A binder for this site has to solve a problem of mixed chemistry. The target, a pyridoxamine 5'-phosphate oxidase family protein from Thermoleophilia, sets aromatic and methionine side chains among charged groups and exposed backbone. Covering the oily parts without stranding the polar ones is the job of a 71-residue, three-helix minibinder.

Target sequence: MSEEPKLPWEHVERRLRNSRSYWISTTRADGRPHAMPVWGVWRDGSLWFGTGQTSQKGRNLAAQPYVVAHLESADDVTILEGEVEIVRDPAVADPVLAAYAEKFSMDAREAGFDLASETGGALYRLTPMIVHAWLEGAFEQTQSRWEPPPR

Starting binder: NKKKKYKKEYKQLMIELFNIMNFSDDLDEFYKKLRKVLKKAEKLLKKAEDEELRRKINEMIEFIRHMLASQ

Structure prediction before any mutation:
């Protein structure tokens, strides 16, 4: 019986850093799940992504900020459970937007971000509270859970 | 010149793709918009002569085709 995660945390962080797309599952007002992929950035122990505050994702997050996010692979699995918040402070947001711009070769303002807007594109931060990970081909040898994940 | 023009056109497609990935409300609109960007990217590939730019356009096309195959 293992009391420790069997995968090194660095494995999970590499996967998160190197992924472009992250699946975000949110909860609609009527309780039905909603899932969409987003382009995001893993940085400072958090998954950062932009979306519209009036989009389905944005409306769902405003009502229920706890979400599941995961990577595409069911073979090298990473699942994040955590809470999402909007980040409007330029001192926090600007370095993240710069990382976004570098990763996707685009200007954040051209992509529709407006930190001051209450209705436009906003920067969201998912702070993981629980992380699951495993390799499908070696489940028993790799099954891992962090609560909370390392910083 | 044409090289600068096509690089700008590619940048506009990347912005459009980013908006599709991050601002779409549902999967039907998501896939519809991806198909439109795919057509634009294929047209740009026919015009672009710069090898590095052509490689980037091909990467975009392959990404979009991958996403559409999940439909």
């Amino acid at each position: 019986m293992s009391e420790e995660p069997k995968l090194p945390w660095e494995h999970v962080e590499r996967r998160l850093r190197n992924s472009r797309s992250y699946w975000i599952s949110t909860t609609r007002a009527d309780g039905r799940p909603h899932a969409m992929p987003v382009w995001g950035v893993w940085r400072d122990g958090s998954l950062w992504f932009g979306t519209g505050q009036t989009s389905q994702k944005g409306r769902n997050l405003a009502a229920q900020p706890y979400v599941v996010a995961h990577l595409e692979s069911a073979d090298d699995v990473t699942i994040l459970e955590g809470e999402v918040e909007i980040v409007r402070d330029p001192a926090v947001a600007d370095p993240v937007l710069a990382a976004y711009a570098e990763k996707f070769s685009m200007d954040a303002r051209e992509a529709g971000f407006d930190l001051a807007s209450e209705t436009g594109g906003a920067l969201y931060r998912l702070t993981p509270m629980i992380v699951h990970a495993w390799l499908e081909g070696a489940f028993e040898q790799t099954q891992s859970r962090w609560e909370p994940p390392p910083r | 010149n044409k090289k600068k023009k096509y690089k700008k056109e590619y940048k506009q497609l990347m912005i459009e793709l980013f908006n599709i990935m991050n601002f779409s409300d549902d999967l039907d609109e998501f896939y519809k918009k991806l198909r439109k960007v795919l057509k634009k990217a294929e047209k740009l590939l026919k015009k672009a002569e710069d090898e590095e730019l052509r490689r980037k356009i091909n990467e975009m096309i392959e990404f979009i085709r991958h996403m559409l195959a999940s439909q």

Nothing here is measured in a lab: the structures are computed, and each effect is called from a model's assessment of the interface. Every candidate makes substitutions in the best binder so far, called the reference, and is compared with it.

## Candidate 1

What does F23L/L27Y/F63L do to predicted binding?

Result: It becomes much weaker.

Each helix changes a hydrophobic contact. Originally, binder F23 lies against target T51, G52 and G121, binder L27 against target M36, and binder F63 against target W39. The model cannot place the new candidate reliably, so its contacts offer no explanation.

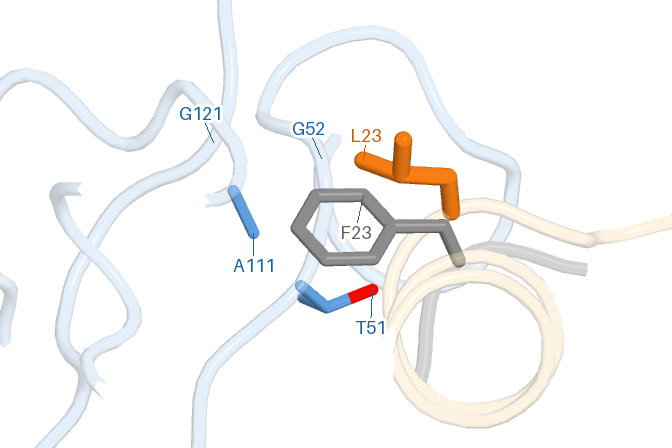
F23L near target T51, G52 and G121, with the old side chain gray, the new one orange and target residues blue. Throughout, dashed lines are the polar contacts of just the one model drawn; a bond that most other predictions lack is treated as absent in the text.

## Candidate 2

Does N22R/S24Y/F30H strengthen the binder's modelled hold?

Result: No, it weakens it greatly.

Binder N22 originally hydrogen-bonds to target Y100 and the backbone of W39 and G50. Binder S24 offers its backbone to target K57, and binder F30 covers target M36 and P37. Added bulk and polarity may disrupt these fits, but again no trustworthy pose emerges.

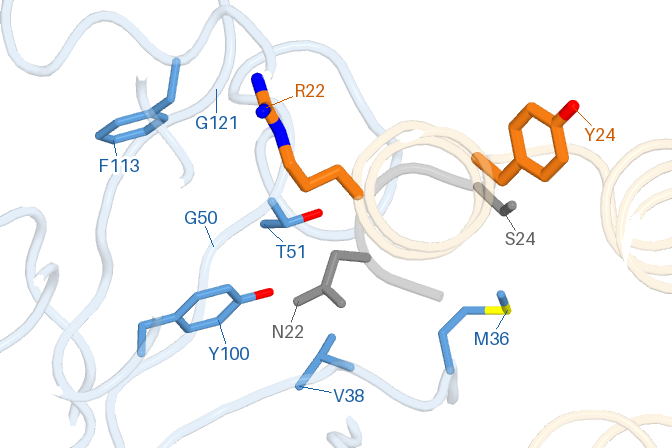
N22R/S24Y near target V38, G50, T51 and Y100.

## Candidate 3

Is the N22F variant predicted to be a stronger binder?

Result: No, it binds about as well.

At the end of helix 1, the asparagine's side-chain hydrogen bonds give way to a ring nestled against target G50, T51, F113 and G121. The new hydrophobic contact plausibly offsets the polar loss. The starting design remains the reference.

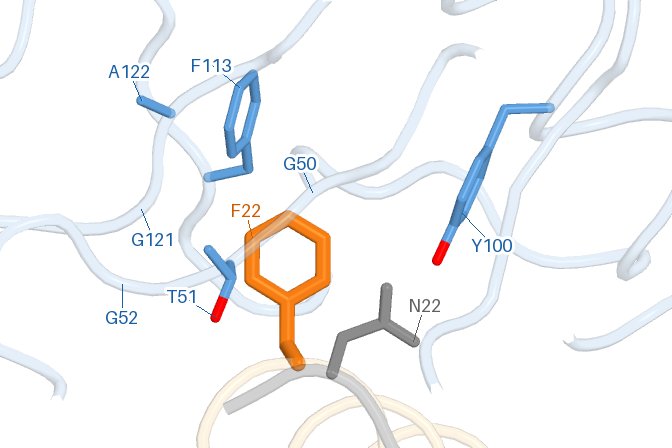
N22F among target G50, T51, F113 and G121.

## Candidate 4

Does F23R/D26E/F63W outperform the reference in predicted binding?

Result: No, they perform alike.

Binder R23 trades the ring's contacts for a hydrogen bond to the backbone of target G112. Binder W63 stays against target W39, and the loop acid at binder position 26 still only grazes target M36. These look like roughly even exchanges.

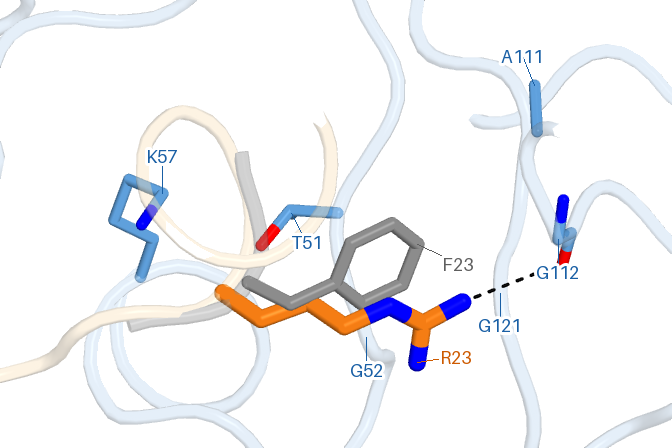
F23R near target G52, G112 and G121.

## Candidate 5

What consequence does M21F/F23S/F63Y have for computed binding?

Result: Essentially none.

Binder F21 extends the methionine's footprint on target P37 and W39 to S21 and V38. Binder Y63 adds hydrogen bonds to target S21 and W39, while binder S23 falls out of contact. Gains and losses may cancel.

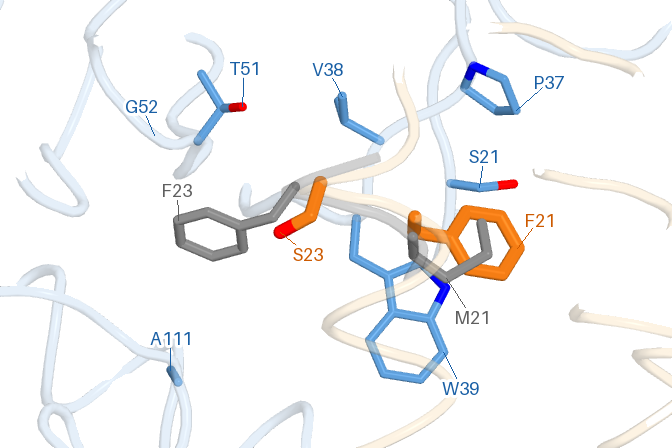
M21F/F23S near target P37, W39, T51 and G52.

## Candidate 6

Does M14L/M21L/F23L tighten the predicted grip?

Result: No, it loosens it sharply.

Along helix 1, L14 adds target S105 and M106 to its W39 contact. But binder L21 loses target P37, binder L23 disengages, and binder N22 loses its hydrogen bond to target W39. Thinner coverage at the helix's end may be the cost.

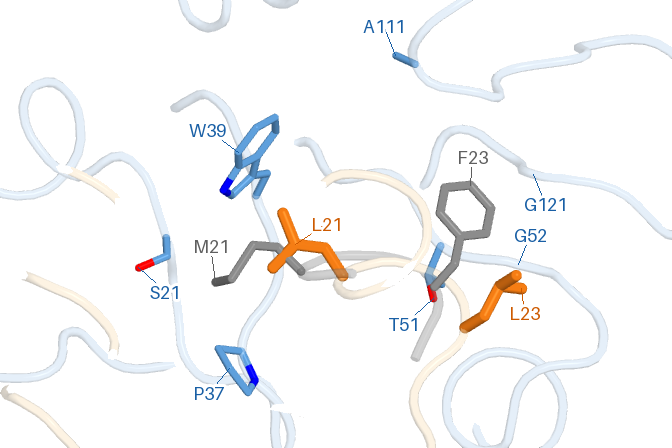
M21L/F23L near target P37, W39, T51 and G52.

## Candidate 7

Is the F30Y variant expected to bind more strongly?

Result: No, it's a weaker binder.

The helix 2 ring touches target M36 and P37 before and after. Its added hydroxyl finds no hydrogen bond on the target, so it may be paying to shed water beside a nonpolar patch.

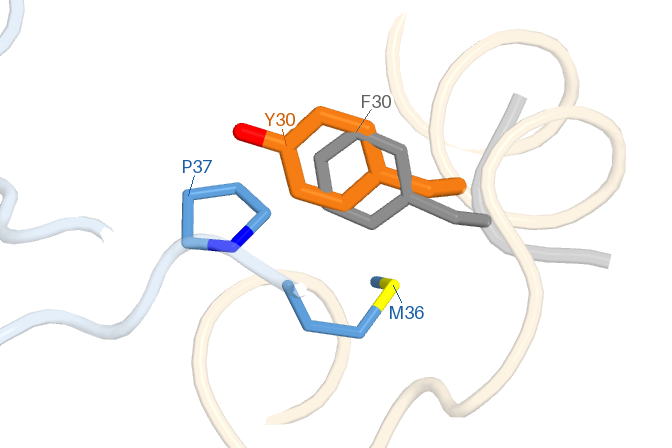
F30Y against target M36 and P37.

## Candidate 8

Does I15R/L17I/L27M beat the reference at modelled binding?

Result: No, it underperforms.

Binder R15 turns a nonpolar contact with target E110 into a salt bridge. Binder I17 and M27 keep their partners, target W39 and M36. The contacts don't explain the decline, but an extra charge pair evidently guarantees nothing.

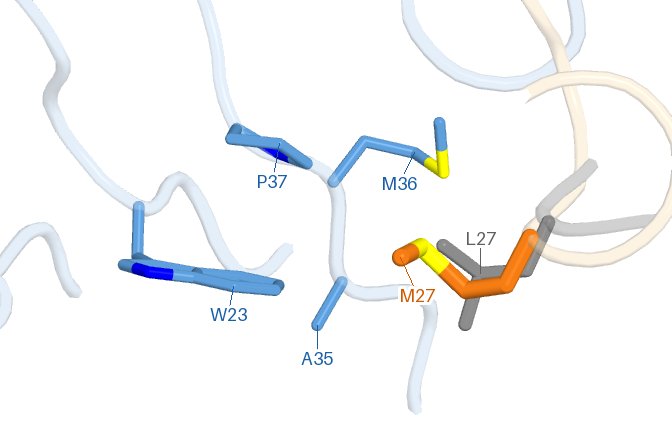
L27M near target W23, M36 and P37.

## Candidate 9

How does M14L affect predicted binding?

Result: It becomes stronger.

On helix 1, the methionine touches only target W39, whereas leucine also reaches S105 and M106. Binder F18 gains target F104 while losing F113. A branched, less flexible side chain probably fills this corner better, which suggests candidate 6 suffered from its other substitutions. M14L is carried forward as the new reference.

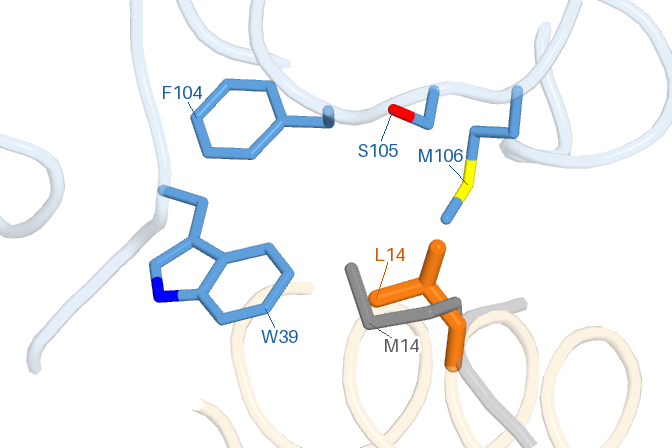
M14L among target W39, F104, S105 and M106.

## Candidate 10

Does I15K/F63N/S70L strengthen the computed hold?

Result: No, binding gets weaker.

The binder shifts. On helix 3, N63 keeps the former ring's contact with target W39 and hydrogen-bonds to target R20 and the F104 backbone, while binder L70 settles against target E72. Binder position 15 moves from target E110 to A111. Binder L14 and F18 both leave target W39, perhaps outweighing the gains.

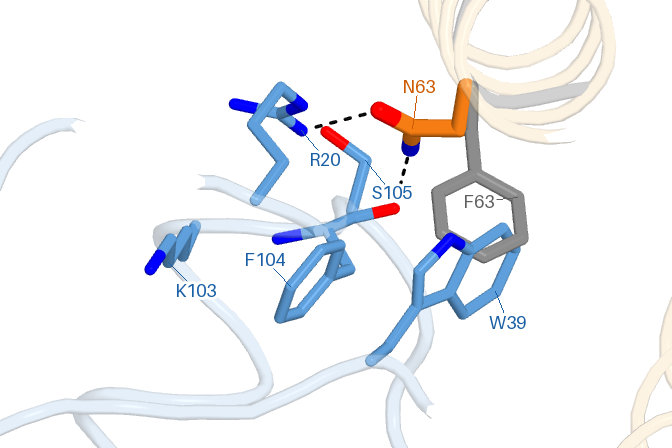
F63N near target R20, W39 and F104, with the old binder laid onto the new pose.

## Candidate 11

Is the F63N variant a stronger binder in the model?

Result: No, it's far weaker.

On its own, the asparagine hydrogen-bonds to target R20 but abandons W39, as does binder L14. One exposed polar link seems poor compensation for an aromatic contact.

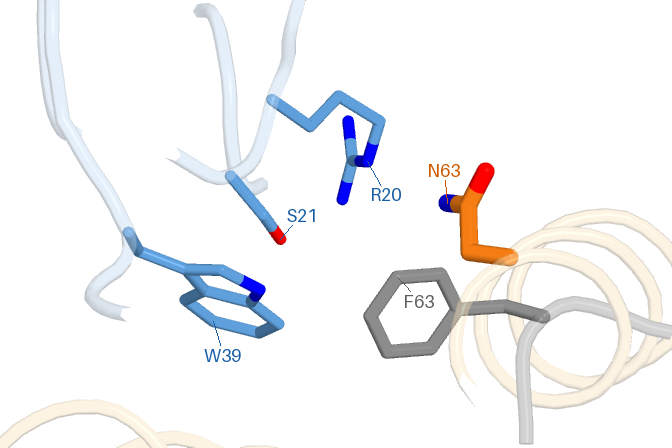
F63N near target R20, S21 and W39.

## Candidate 12

Does I15K/E59Y/S70L outdo the reference in expected binding?

Result: No, it falls short.

Binder Y59 makes a new contact with target R20, but L70 finds no lasting partner. Binder K15 merely brushes target E110, where isoleucine rested, and neighbouring K11 loses its salt bridge to that acid. The loosening of helix 1 may be responsible.

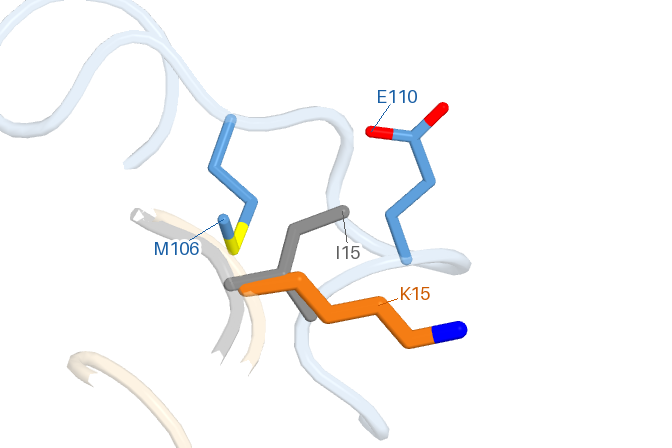
I15K near target M106 and E110.

## Candidate 13

What consequence does N22F/F63N/S70L have for predicted binding?

Result: It becomes much stronger.

The pose shifts. Binder F22 exchanges the asparagine's hydrogen bonds for ring contacts with target G50, T51, F113 and G121, and its backbone bonds to T51 and G52. Binder N63 hydrogen-bonds to target R20 and the F104 backbone while touching W39 and M106. Binder L70 covers target P37 and E72, where serine hardly reached. Binder L14 moves off target W39 toward E110 and A111.

N22F alone was neutral in the starting design and F63N alone was costly, so the substitutions appear to depend on one another. All three join M14L in the new reference.

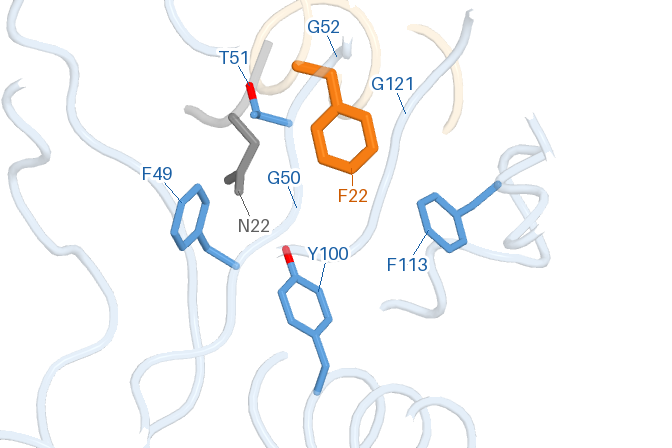
N22F among target G50, T51, G52, F113 and G121.

## Candidate 14

Does D25A/R55K/K56E reinforce the modelled hold?

Result: No, binding gets weaker.

In the binder's loop, A25 keeps the backbone bond to target H34 but loses the aspartate's contacts with S55 and Q56. On helix 3, position 55 loses only a glancing touch, while K56E removes a salt bridge and puts like charge near target E110. Either polar loss could matter.

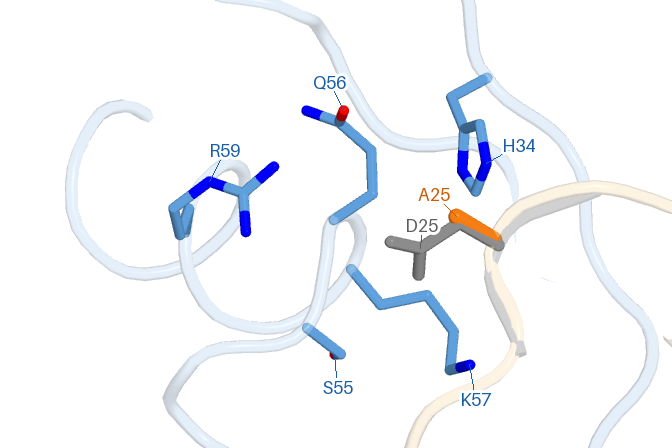
D25A near target H34, S55 and Q56.

## Candidate 15

Is Y10D/L17A/I64L predicted to be a stronger binder?

Result: No, it's much weaker.

Binder L64 gains contact with target W39, but A17 loses target M106. Binder D10 gives up tyrosine's light contacts around target E110, and binder L14 pulls away from E110 and A111. An acid may be unwelcome here, though its effect isn't isolated.

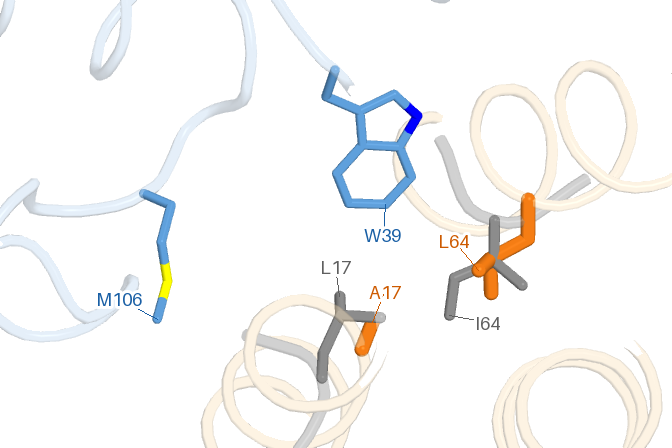
L17A/I64L near target W39 and M106.

## Candidate 16

Does N63D outperform the reference in computed binding?

Result: No, it underperforms badly.

The aspartate forms a salt bridge with target R20 but loses W39, F104 and M106. Asparagine can donate a hydrogen bond to a backbone carbonyl such as target F104's, and aspartate cannot. That difference, plus the cost of burying charge, probably explains the drop.

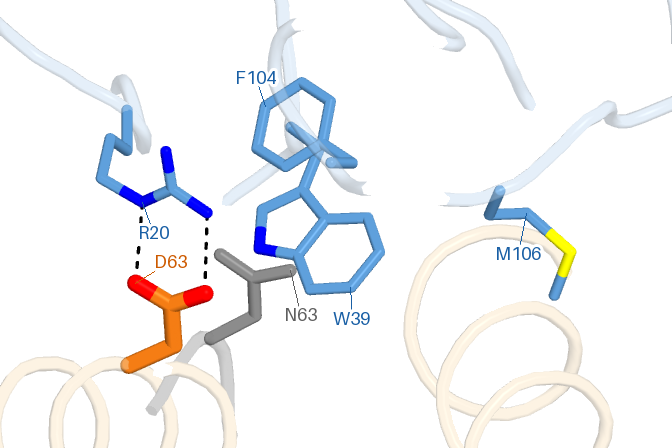
N63D among target R20, W39, F104 and M106.

## Candidate 17

What does L14A/F23Y/M67F do to expected binding?

Result: It becomes far weaker.

Binder Y23 trades target G120 for a hydrogen bond to the G121 backbone, and binder F67 adds target V38 to the methionine's contacts. But binder A14 is too short to cover target M106, E110 and A111, and binder F18 loses target Y100. A hollow beneath helix 1 is a plausible cause.

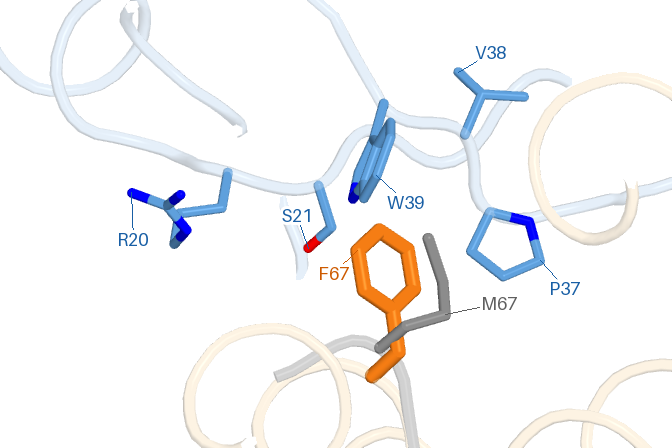
M67F near target S21, P37, V38 and W39.

## Candidate 18

Does L17A/Y31F/M67I strengthen the predicted hold?

Result: No, it stays roughly where it was.

Binder A17 nearly withdraws from the target, F31 loses tyrosine's faint contacts, and I67 keeps target W39 but drops S21 and P37. Binder F18 picks up target W39, perhaps compensating. This tolerance hints that L17A alone doesn't account for candidate 15. The reference is kept.

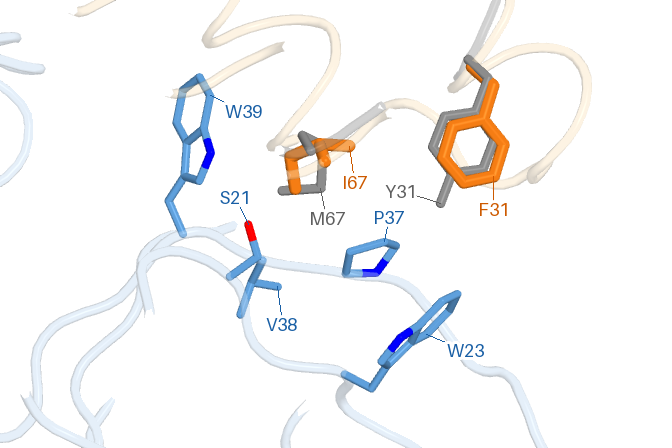
M67I/Y31F near target W23, P37 and W39.

## Candidate 19

Is L14H/D25E/L27K a stronger binder by prediction?

Result: No, it's considerably weaker.

Binder H14 hydrogen-bonds to the backbone of target D107 but leaves E110 and A111. Binder E25 swaps its bonds to target H34 and Q56 for a salt bridge with R59. Binder K27 keeps target M36 but loses W23 and P37. The new polar links apparently cannot replace the lost fit.

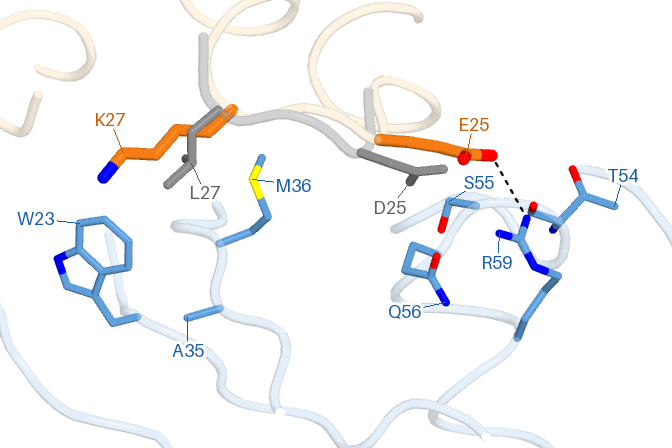
D25E/L27K near target W23, M36, Q56 and R59.

## What the predictions favor

The best design is candidate 13, carrying M14L/N22F/F63N/S70L. Its interface is modelled with confidence, and its predicted binding is far stronger than the start's.

Final binder: NKKKKYKKEYKQLLIELFNIMFFSDDLDEFYKKLRKVLKKAEKLLKKAEDEELRRKINEMIENIRHMLALQ

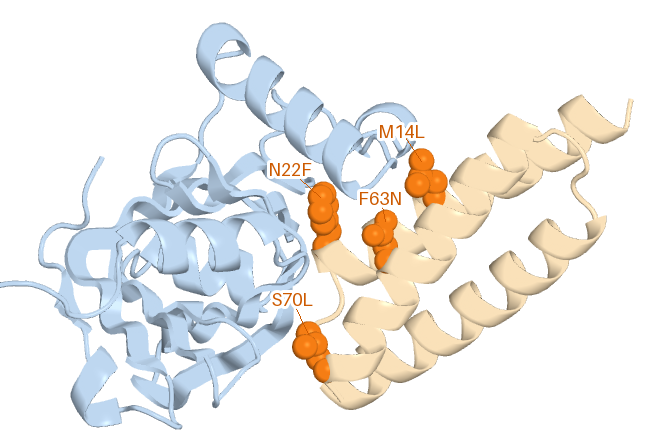
The final complex, with the target pale blue, the binder pale orange and side chains that differ from the start as orange spheres.

The predictions favor a broad hydrophobic footprint. On helix 1, binder L14, I15 and F18 cover the region around target M106 and A111, and leucine at 14 has support from a single substitution. Binder F22 sets its ring against target G50, F113 and G121. On helix 2, nonpolar L27 and F30 suit target M36 and P37, while binder M21 and M67 cover target W39.

Polar groups are favored where they fit precisely: binder D25 against the backbone of target Q56, and binder N63 between target R20 and F104. That neutral amide pays off only alongside F22 and L70; otherwise, an aromatic ring at 63 fares better.

Binder positions 17, 23 and 67 tolerate change in some combinations. The predictions argue against an acid at 63 or a hydroxyl on the ring at 30 and, less directly, against small or polar residues at 14 and positive charge at 15 or 27. Above all, avoid buying a salt bridge at the price of close hydrophobic contact.